Target, a CopG family ribbon-helix-helix protein: METEKITVRLPIHQIQAIDTFISLGEFASRSEAIRRAIAMLLDDLTEKMYEKMDAMRRLQELQAMAHELEKLRKK

Starting minibinder, 89 residues: SSSIAVARLPGGFVLVLVFRDEPDSDFVTVTAYFGPEEDEDELLALAAADDDADADADADDDDDDPRKRFIRALIRAAVNRLANRPSFS

Here is the predicted structure of the unmutated complex.
Amino acid sequence: METEKITVRLPIHQIQAIDTFISLGEFASRSEAIRRAIAMLLDDLTEKMYEKMDAMRRLQELQAMAHELEKLRKK
Amino acid sequence: SSSIAVARLPGGFVLVLVFRDEPDSDFVTVTAYFGPEEDEDELLALAAADDDADADADADDDDDDPRKRFIRALIRAAVNRLANRPSFS
Repeated sequence: METEKITVRLPIHQIQAIDTFISLGEFASRSEAIRRAIAMLLDDLTEKMYEKMDAMRRLQELQAMAHELEKLRKK
Repeated sequence: SSSIAVARLPGGFVLVLVFRDEPDSDFVTVTAYFGPEEDEDELLALAAADDDADADADADDDDDDPRKRFIRALIRAAVNRLANRPSFS
């Protein structure tokens, strides 16, 4: 069973902005906001891959991309 | 205070996020528990039991793990997209 624990620090003003959108009714909760943002990011990646027609290999490519993204030490 | 978010990823994986607001800090610490979707209950239990103010969970030694780097980047990008209307990517 491989579970991973990852910690990231985010600037508080980003979280405060999200909370403001929640109070305005844009999202029901932080959970909904994050789920929608992740879905939107993955949709963007899927559109770029649409020309390659390789949806089934996407699972393996996530692991391969993680290995290649090791060089993403830049911002 | 803390809150928990669940996001499902392609390939049958799930990401459970715990947001922790730290007093007197410019940051909010987000802890992500990543694993197979079939382990979602275990991940939720870990998240609920996590009293982690783990400031040295900076990934100095484990940053070479490509899966952790991808998940961290995904979280940062998602929050940045939500927080910033203008995007310059």

The site combines the target's N-terminal strand, E4 to P11, with the helices that follow it. The binder's third strand pairs with that strand, and its second helix lies across hydrophobic target residues including I6, V8, I18 and L41. Every structure and binding outcome here comes from a prediction model rather than an experiment.

The first mutant combines F34L and K68R, and it is computed to be favorable. On the third strand, L34 keeps the backbone hydrogen bond to target E4 but packs against target I6 instead of E4. In the second helix, K68 only touches target I6, whereas R68 adds a salt bridge to target E4 and a hydrogen bond to the target K5 backbone. Either substitution could be responsible, and both enter the parent.

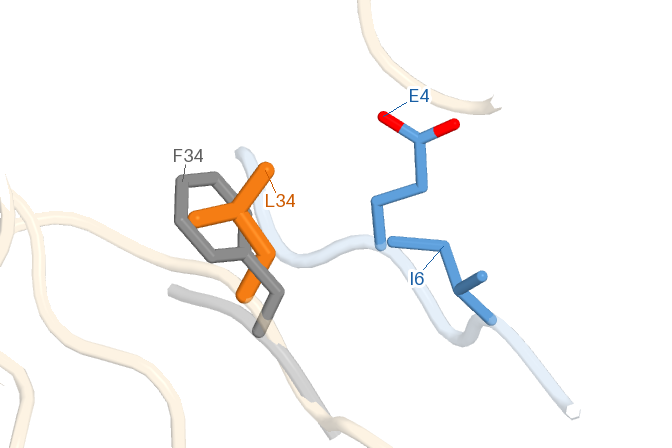
F34L with target E4 and I6, showing the old side chain in gray, the new one in orange and target residues in blue. Each close-up shows one of several predicted models, with close polar atoms joined by dashes; a bond that most other predictions lack is treated as absent in the text.

S3D is superior to that parent by the score. Serine in this N-terminal loop only grazes target S31, while aspartate hydrogen-bonds to both its side chain and its backbone. A carboxylate is a good acceptor for hydroxyl and amide groups, so it probably anchors the loop. Binder L17 also shifts from target I34 to I38. The parent now carries S3D, F34L and K68R.

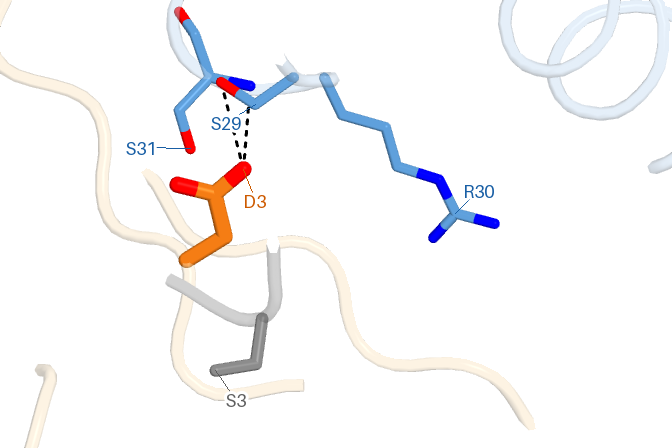
S3D beside target S29, R30 and S31.

A83S leaves the score essentially level. Both small residues rest against target Q14 from the second helix, and the added hydroxyl finds no new partner. The parent keeps alanine.

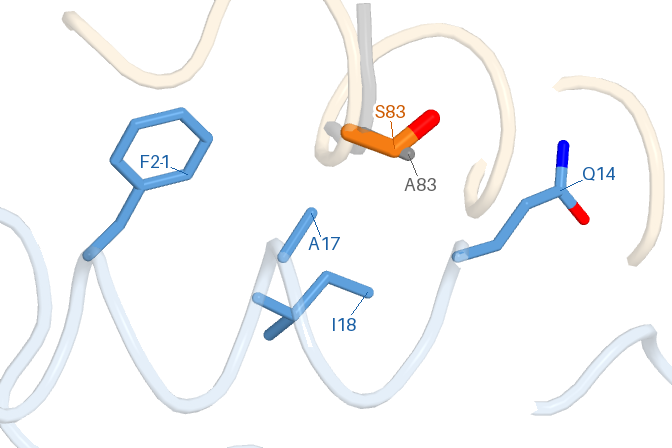
A83S with target Q14, A17, I18 and F21.

F70L with V79F, both in the second helix, is computed to be strongly unfavorable. Position 70 has only marginal contact either way. V79 sits against target L10 and Q14, whereas phenylalanine reaches in among L10, I15, I18 and I34, and binder L74 loses target I38 and L42. The ring may be too bulky for the helix to seat properly, though F70L could share the blame.

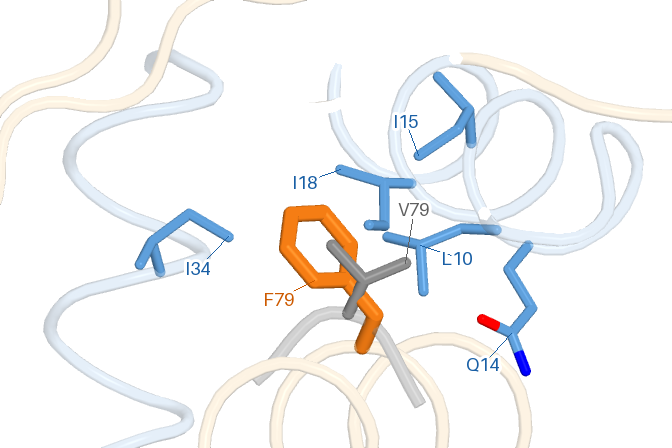
V79F among target L10, Q14, I15, I18 and I34.

By the score, D21E is inferior to the parent. This loop position keeps its salt bridge to target R30, but the longer side chain brings its charge close to target D19. Repulsion between the two acids is a plausible cost.

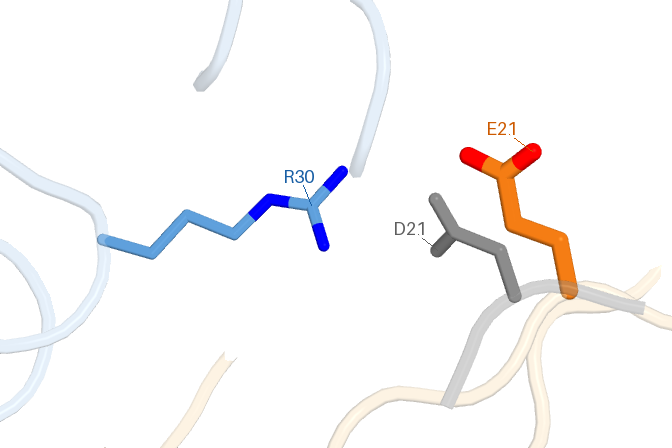
D21E and target R30.

R85K is computed to be neutral. Just past the second helix, arginine leans on target F21 and forms a salt bridge with target E26, while lysine holds no lasting contact. Those peripheral interactions apparently contribute little, and the parent is unchanged.

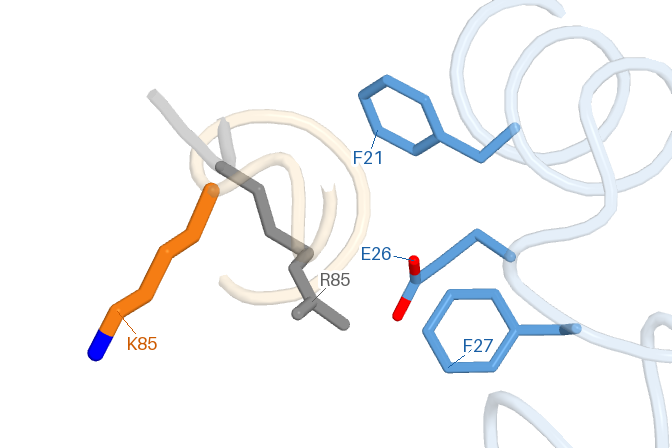
R85K near target F21, E26 and F27.

Pairing R8A with R67L also scores about the same as the parent. Position 8, on the first strand, hardly reaches target L42 as either residue. Leucine at 67 gives up a salt bridge to target E4, which may be affordable because binder R68 still supplies one. Neither substitution is kept.

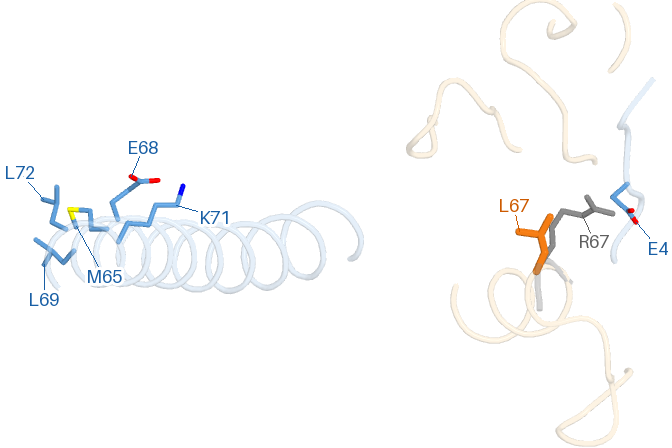
R67L with target E4, M65, E68, L69, K71 and L72.

The mutant carrying D21Q and S89Q is computed to be unfavorable. The C-terminal residue stays clear of the target in both forms, but uncharged Q21 loses the salt bridge to target R30, which binder D3 picks up instead. Position 21 is the likelier cause. Taken with D21E, this suggests that both the charge and the short reach of aspartate matter.

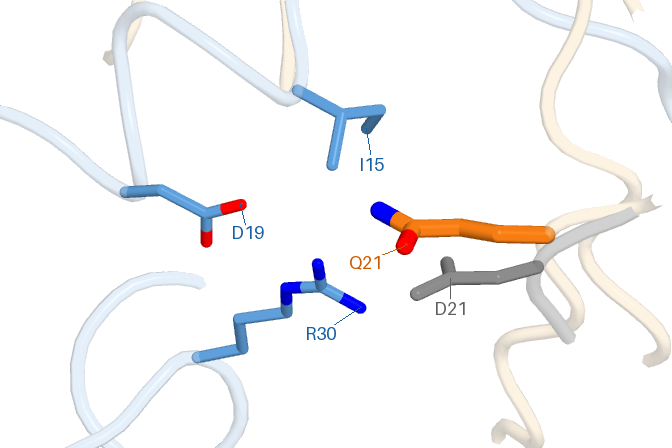
D21Q with target I15, D19 and R30.

I4D comes out inferior by the score. In the N-terminal loop, I4 makes a backbone hydrogen bond to target S31, whereas D4 merely brushes target S29, S31 and E32. Binder A5 and A7 lose their packing too, so the substitution seems to dislodge the segment. An acid that suits position 3 does not suit its neighbor.

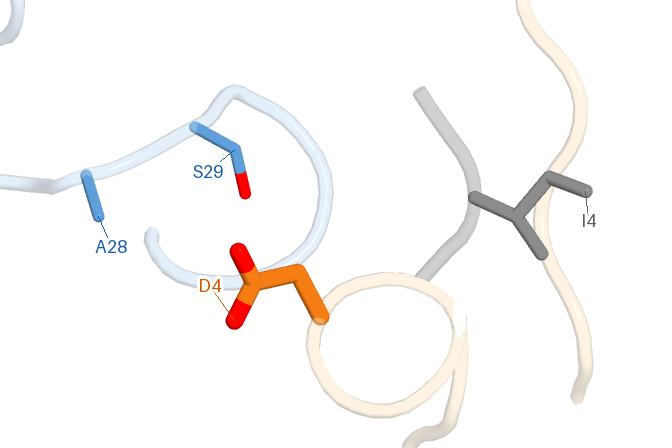
I4D near target A28 and S29, with the old binder superimposed on the new pose.

Together, V30N and R67K are computed to be unfavorable. On the third strand, N30 retains the backbone pairing with target V8 and the contact with L10, and K67 retains the salt bridge to target E4. A polar amide in hydrophobic surroundings may be the problem. Binder R68 and N80 also each lose a hydrogen bond, and the two substitutions cannot be separated.

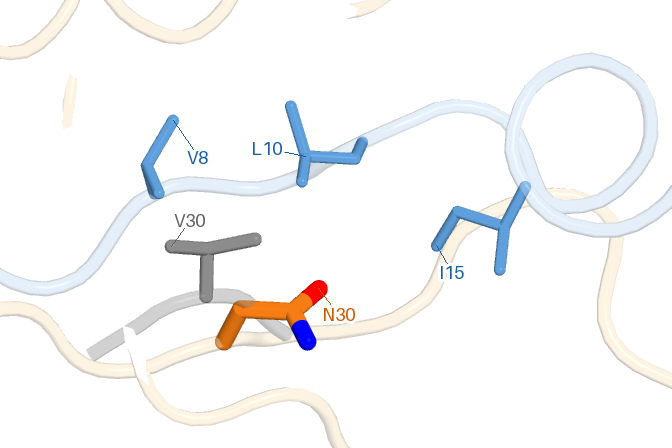
V30N with target V8, L10 and I15.

D39E plus A77P is far inferior by the score. Either acid at loop position 39 lies against target M1. Proline at 77 makes closer contact with target L41 than alanine does, but it lacks the amide hydrogen needed in mid-helix. Distortion of the second helix is the likely explanation, consistent with binder I75 losing target V8, although A77P is not tested alone.

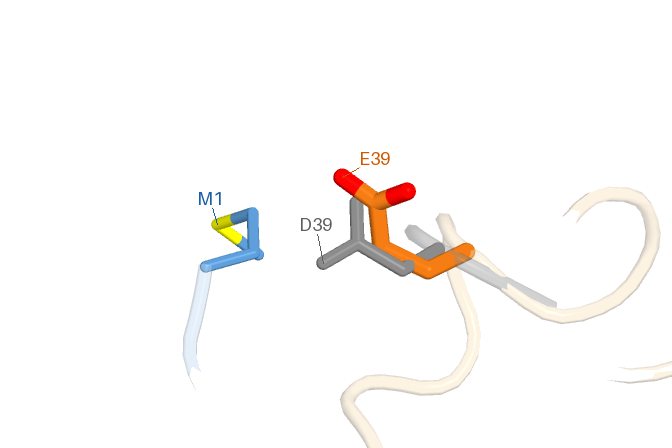
D39E next to target M1.

For S25N with L82V, the computed effect is unfavorable. Loop position 25 stays at the fringe of target I12. L82, near the end of the second helix, fills a pocket formed by target I18, F27, A33, I34 and A37, and valine no longer reaches the last two. The shorter residue, which is also a poorer helix former, probably accounts for the decline.

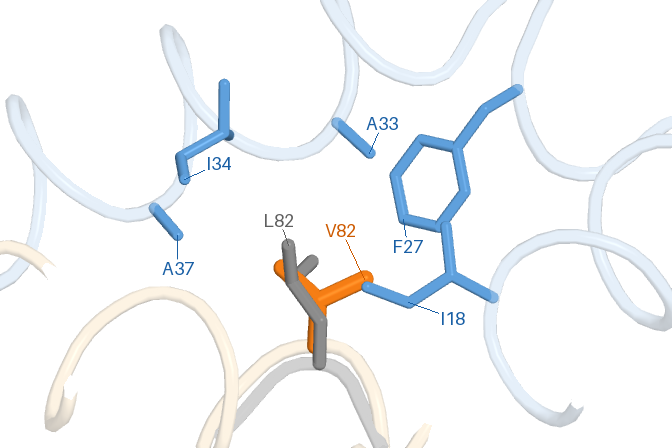
L82V among target I18, F27, A33, I34 and A37.

N80D makes no real difference to the score. Amide and acid both hydrogen-bond from the second helix to target Q14, so either appears adequate. Asparagine stays in the parent.

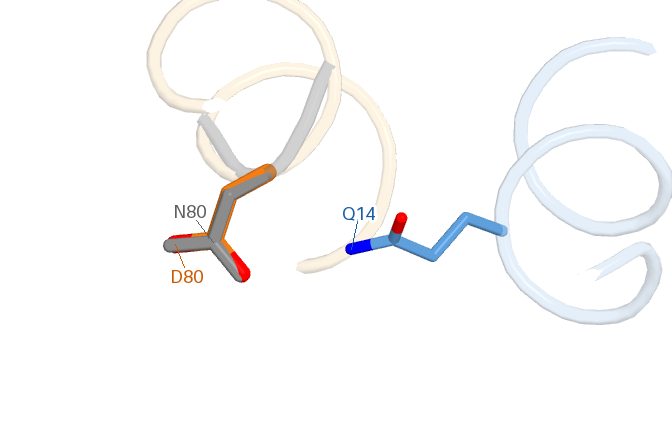
N80D and target Q14.

Combining F13Y and Y33L gives a mutant that is inferior by the score. Position 13, on the second strand, is off the interface in both forms, and L33 on the third strand meets target K5 as tyrosine does. An aromatic ring may cover the lysine's aliphatic stem better, but the contacts offer no clear explanation.

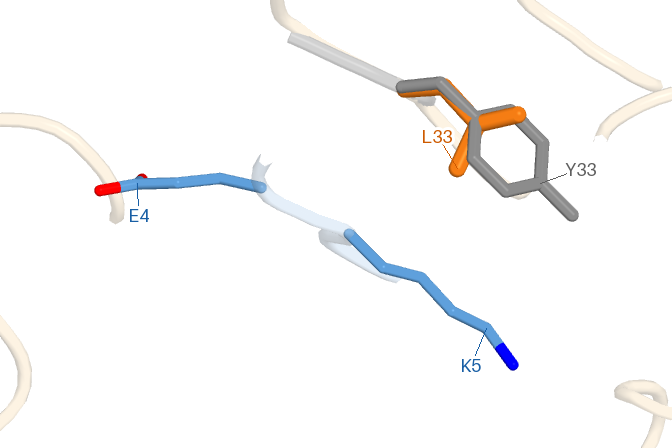
Y33L beside target E4 and K5.

The charge reversal D58R is computed to be neutral and is not adopted. Although this loop aspartate pairs with target R9 in the starting design, it has no stable partner in the current parent, and arginine finds none either.

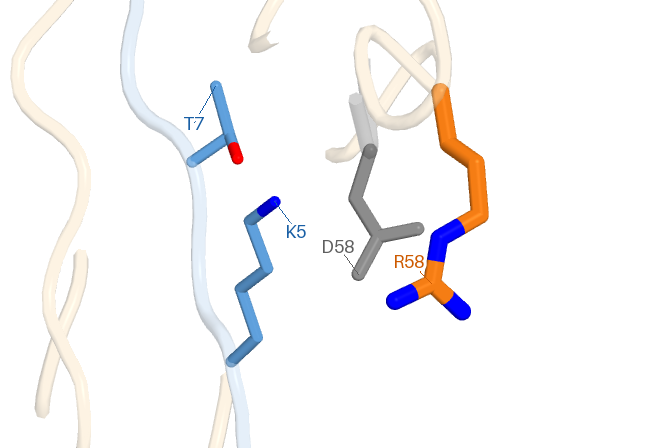
D58R near target K5 and T7.

R67S with F70P is computed to be unfavorable. Serine loses the salt bridge to target E4, while P70 trades a glancing contact with target L42 for packing on target A64, M65 and E68. Binder R68 also loses its hydrogen bond to the target K5 backbone. Since the R67L mutant tolerates losing the same salt bridge, proline disturbing the second helix is the stronger suspect.

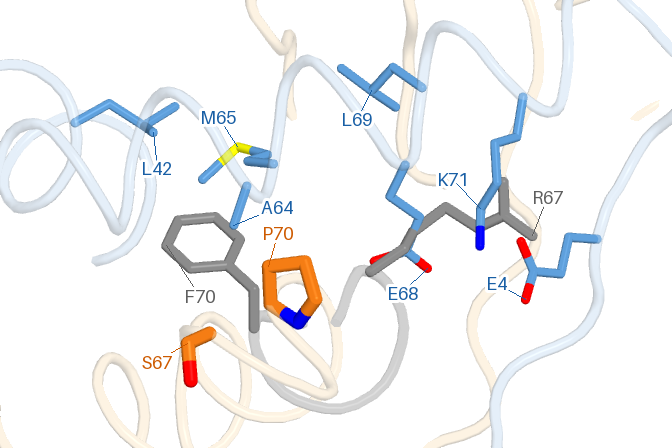
F70P and R67S with target E4, L42, A64, M65, E68, L69 and K71.

E38Q with L46P scores on a par with the parent. Loop position 38 has no persistent contact before or after, and L46, in the first helix, gives up only a faint one with target T3. Proline may be tolerated here because this position does so little at the interface. Neither substitution is carried forward.

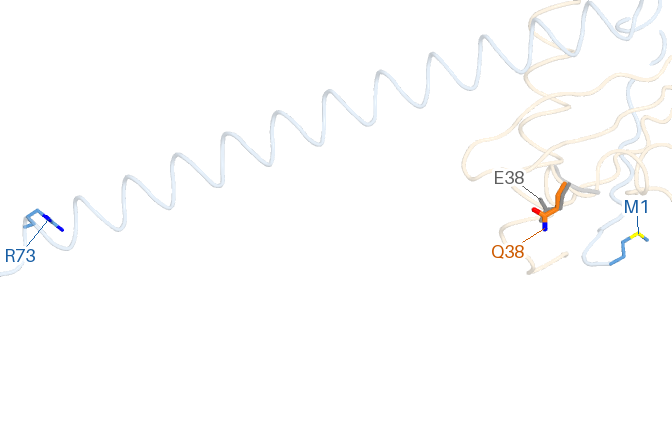
E38Q with target M1 and R73.

The best design overall is the parent with S3D, F34L and K68R. It is far superior to the start by the score, and its interface is predicted with confidence.

Final sequence: SSDIAVARLPGGFVLVLVFRDEPDSDFVTVTAYLGPEEDEDELLALAAADDDADADADADDDDDDPRRRFIRALIRAAVNRLANRPSFS

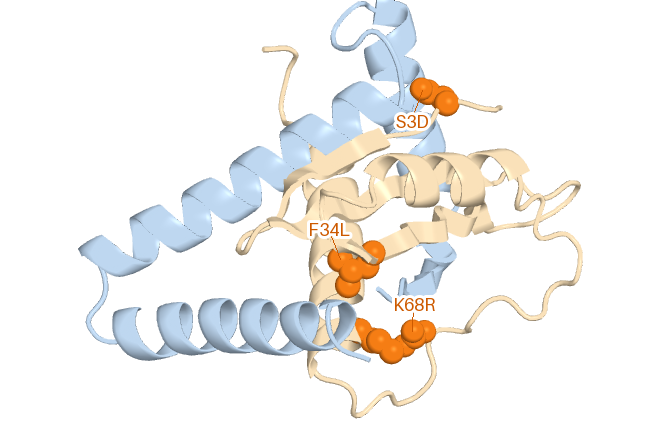
The final complex, with the target in pale blue, the binder in pale orange and the side chains that differ from the start as orange spheres.

For this target, the predictions favor a binder strand that pairs with target E4, I6, V8 and L10 through binder positions 34, 32, 30 and 28. Valine at 30 and tyrosine at 33 look worth keeping, and leucine at 34 is favored together with arginine at 68. Alongside the strand, they favor an unbroken helix presenting hydrophobic I71, L74 and I75, a compact residue at 79 and a full-length leucine at 82. The preferred polar anchors are aspartate at 3 for target S31, aspartate at 21 for target R30, and the arginine at 68 for target E4.

Binder positions 58, 80, 83 and 85 tolerate the substitutions tried. The predictions argue against an acid at 4 and a longer acid at 21. With less certainty, because these occur only in double mutants, they also disfavor an uncharged residue at 21, a polar one at 30, an aromatic ring at 79, a shorter side chain at 82 and proline in the helix that carries the interface.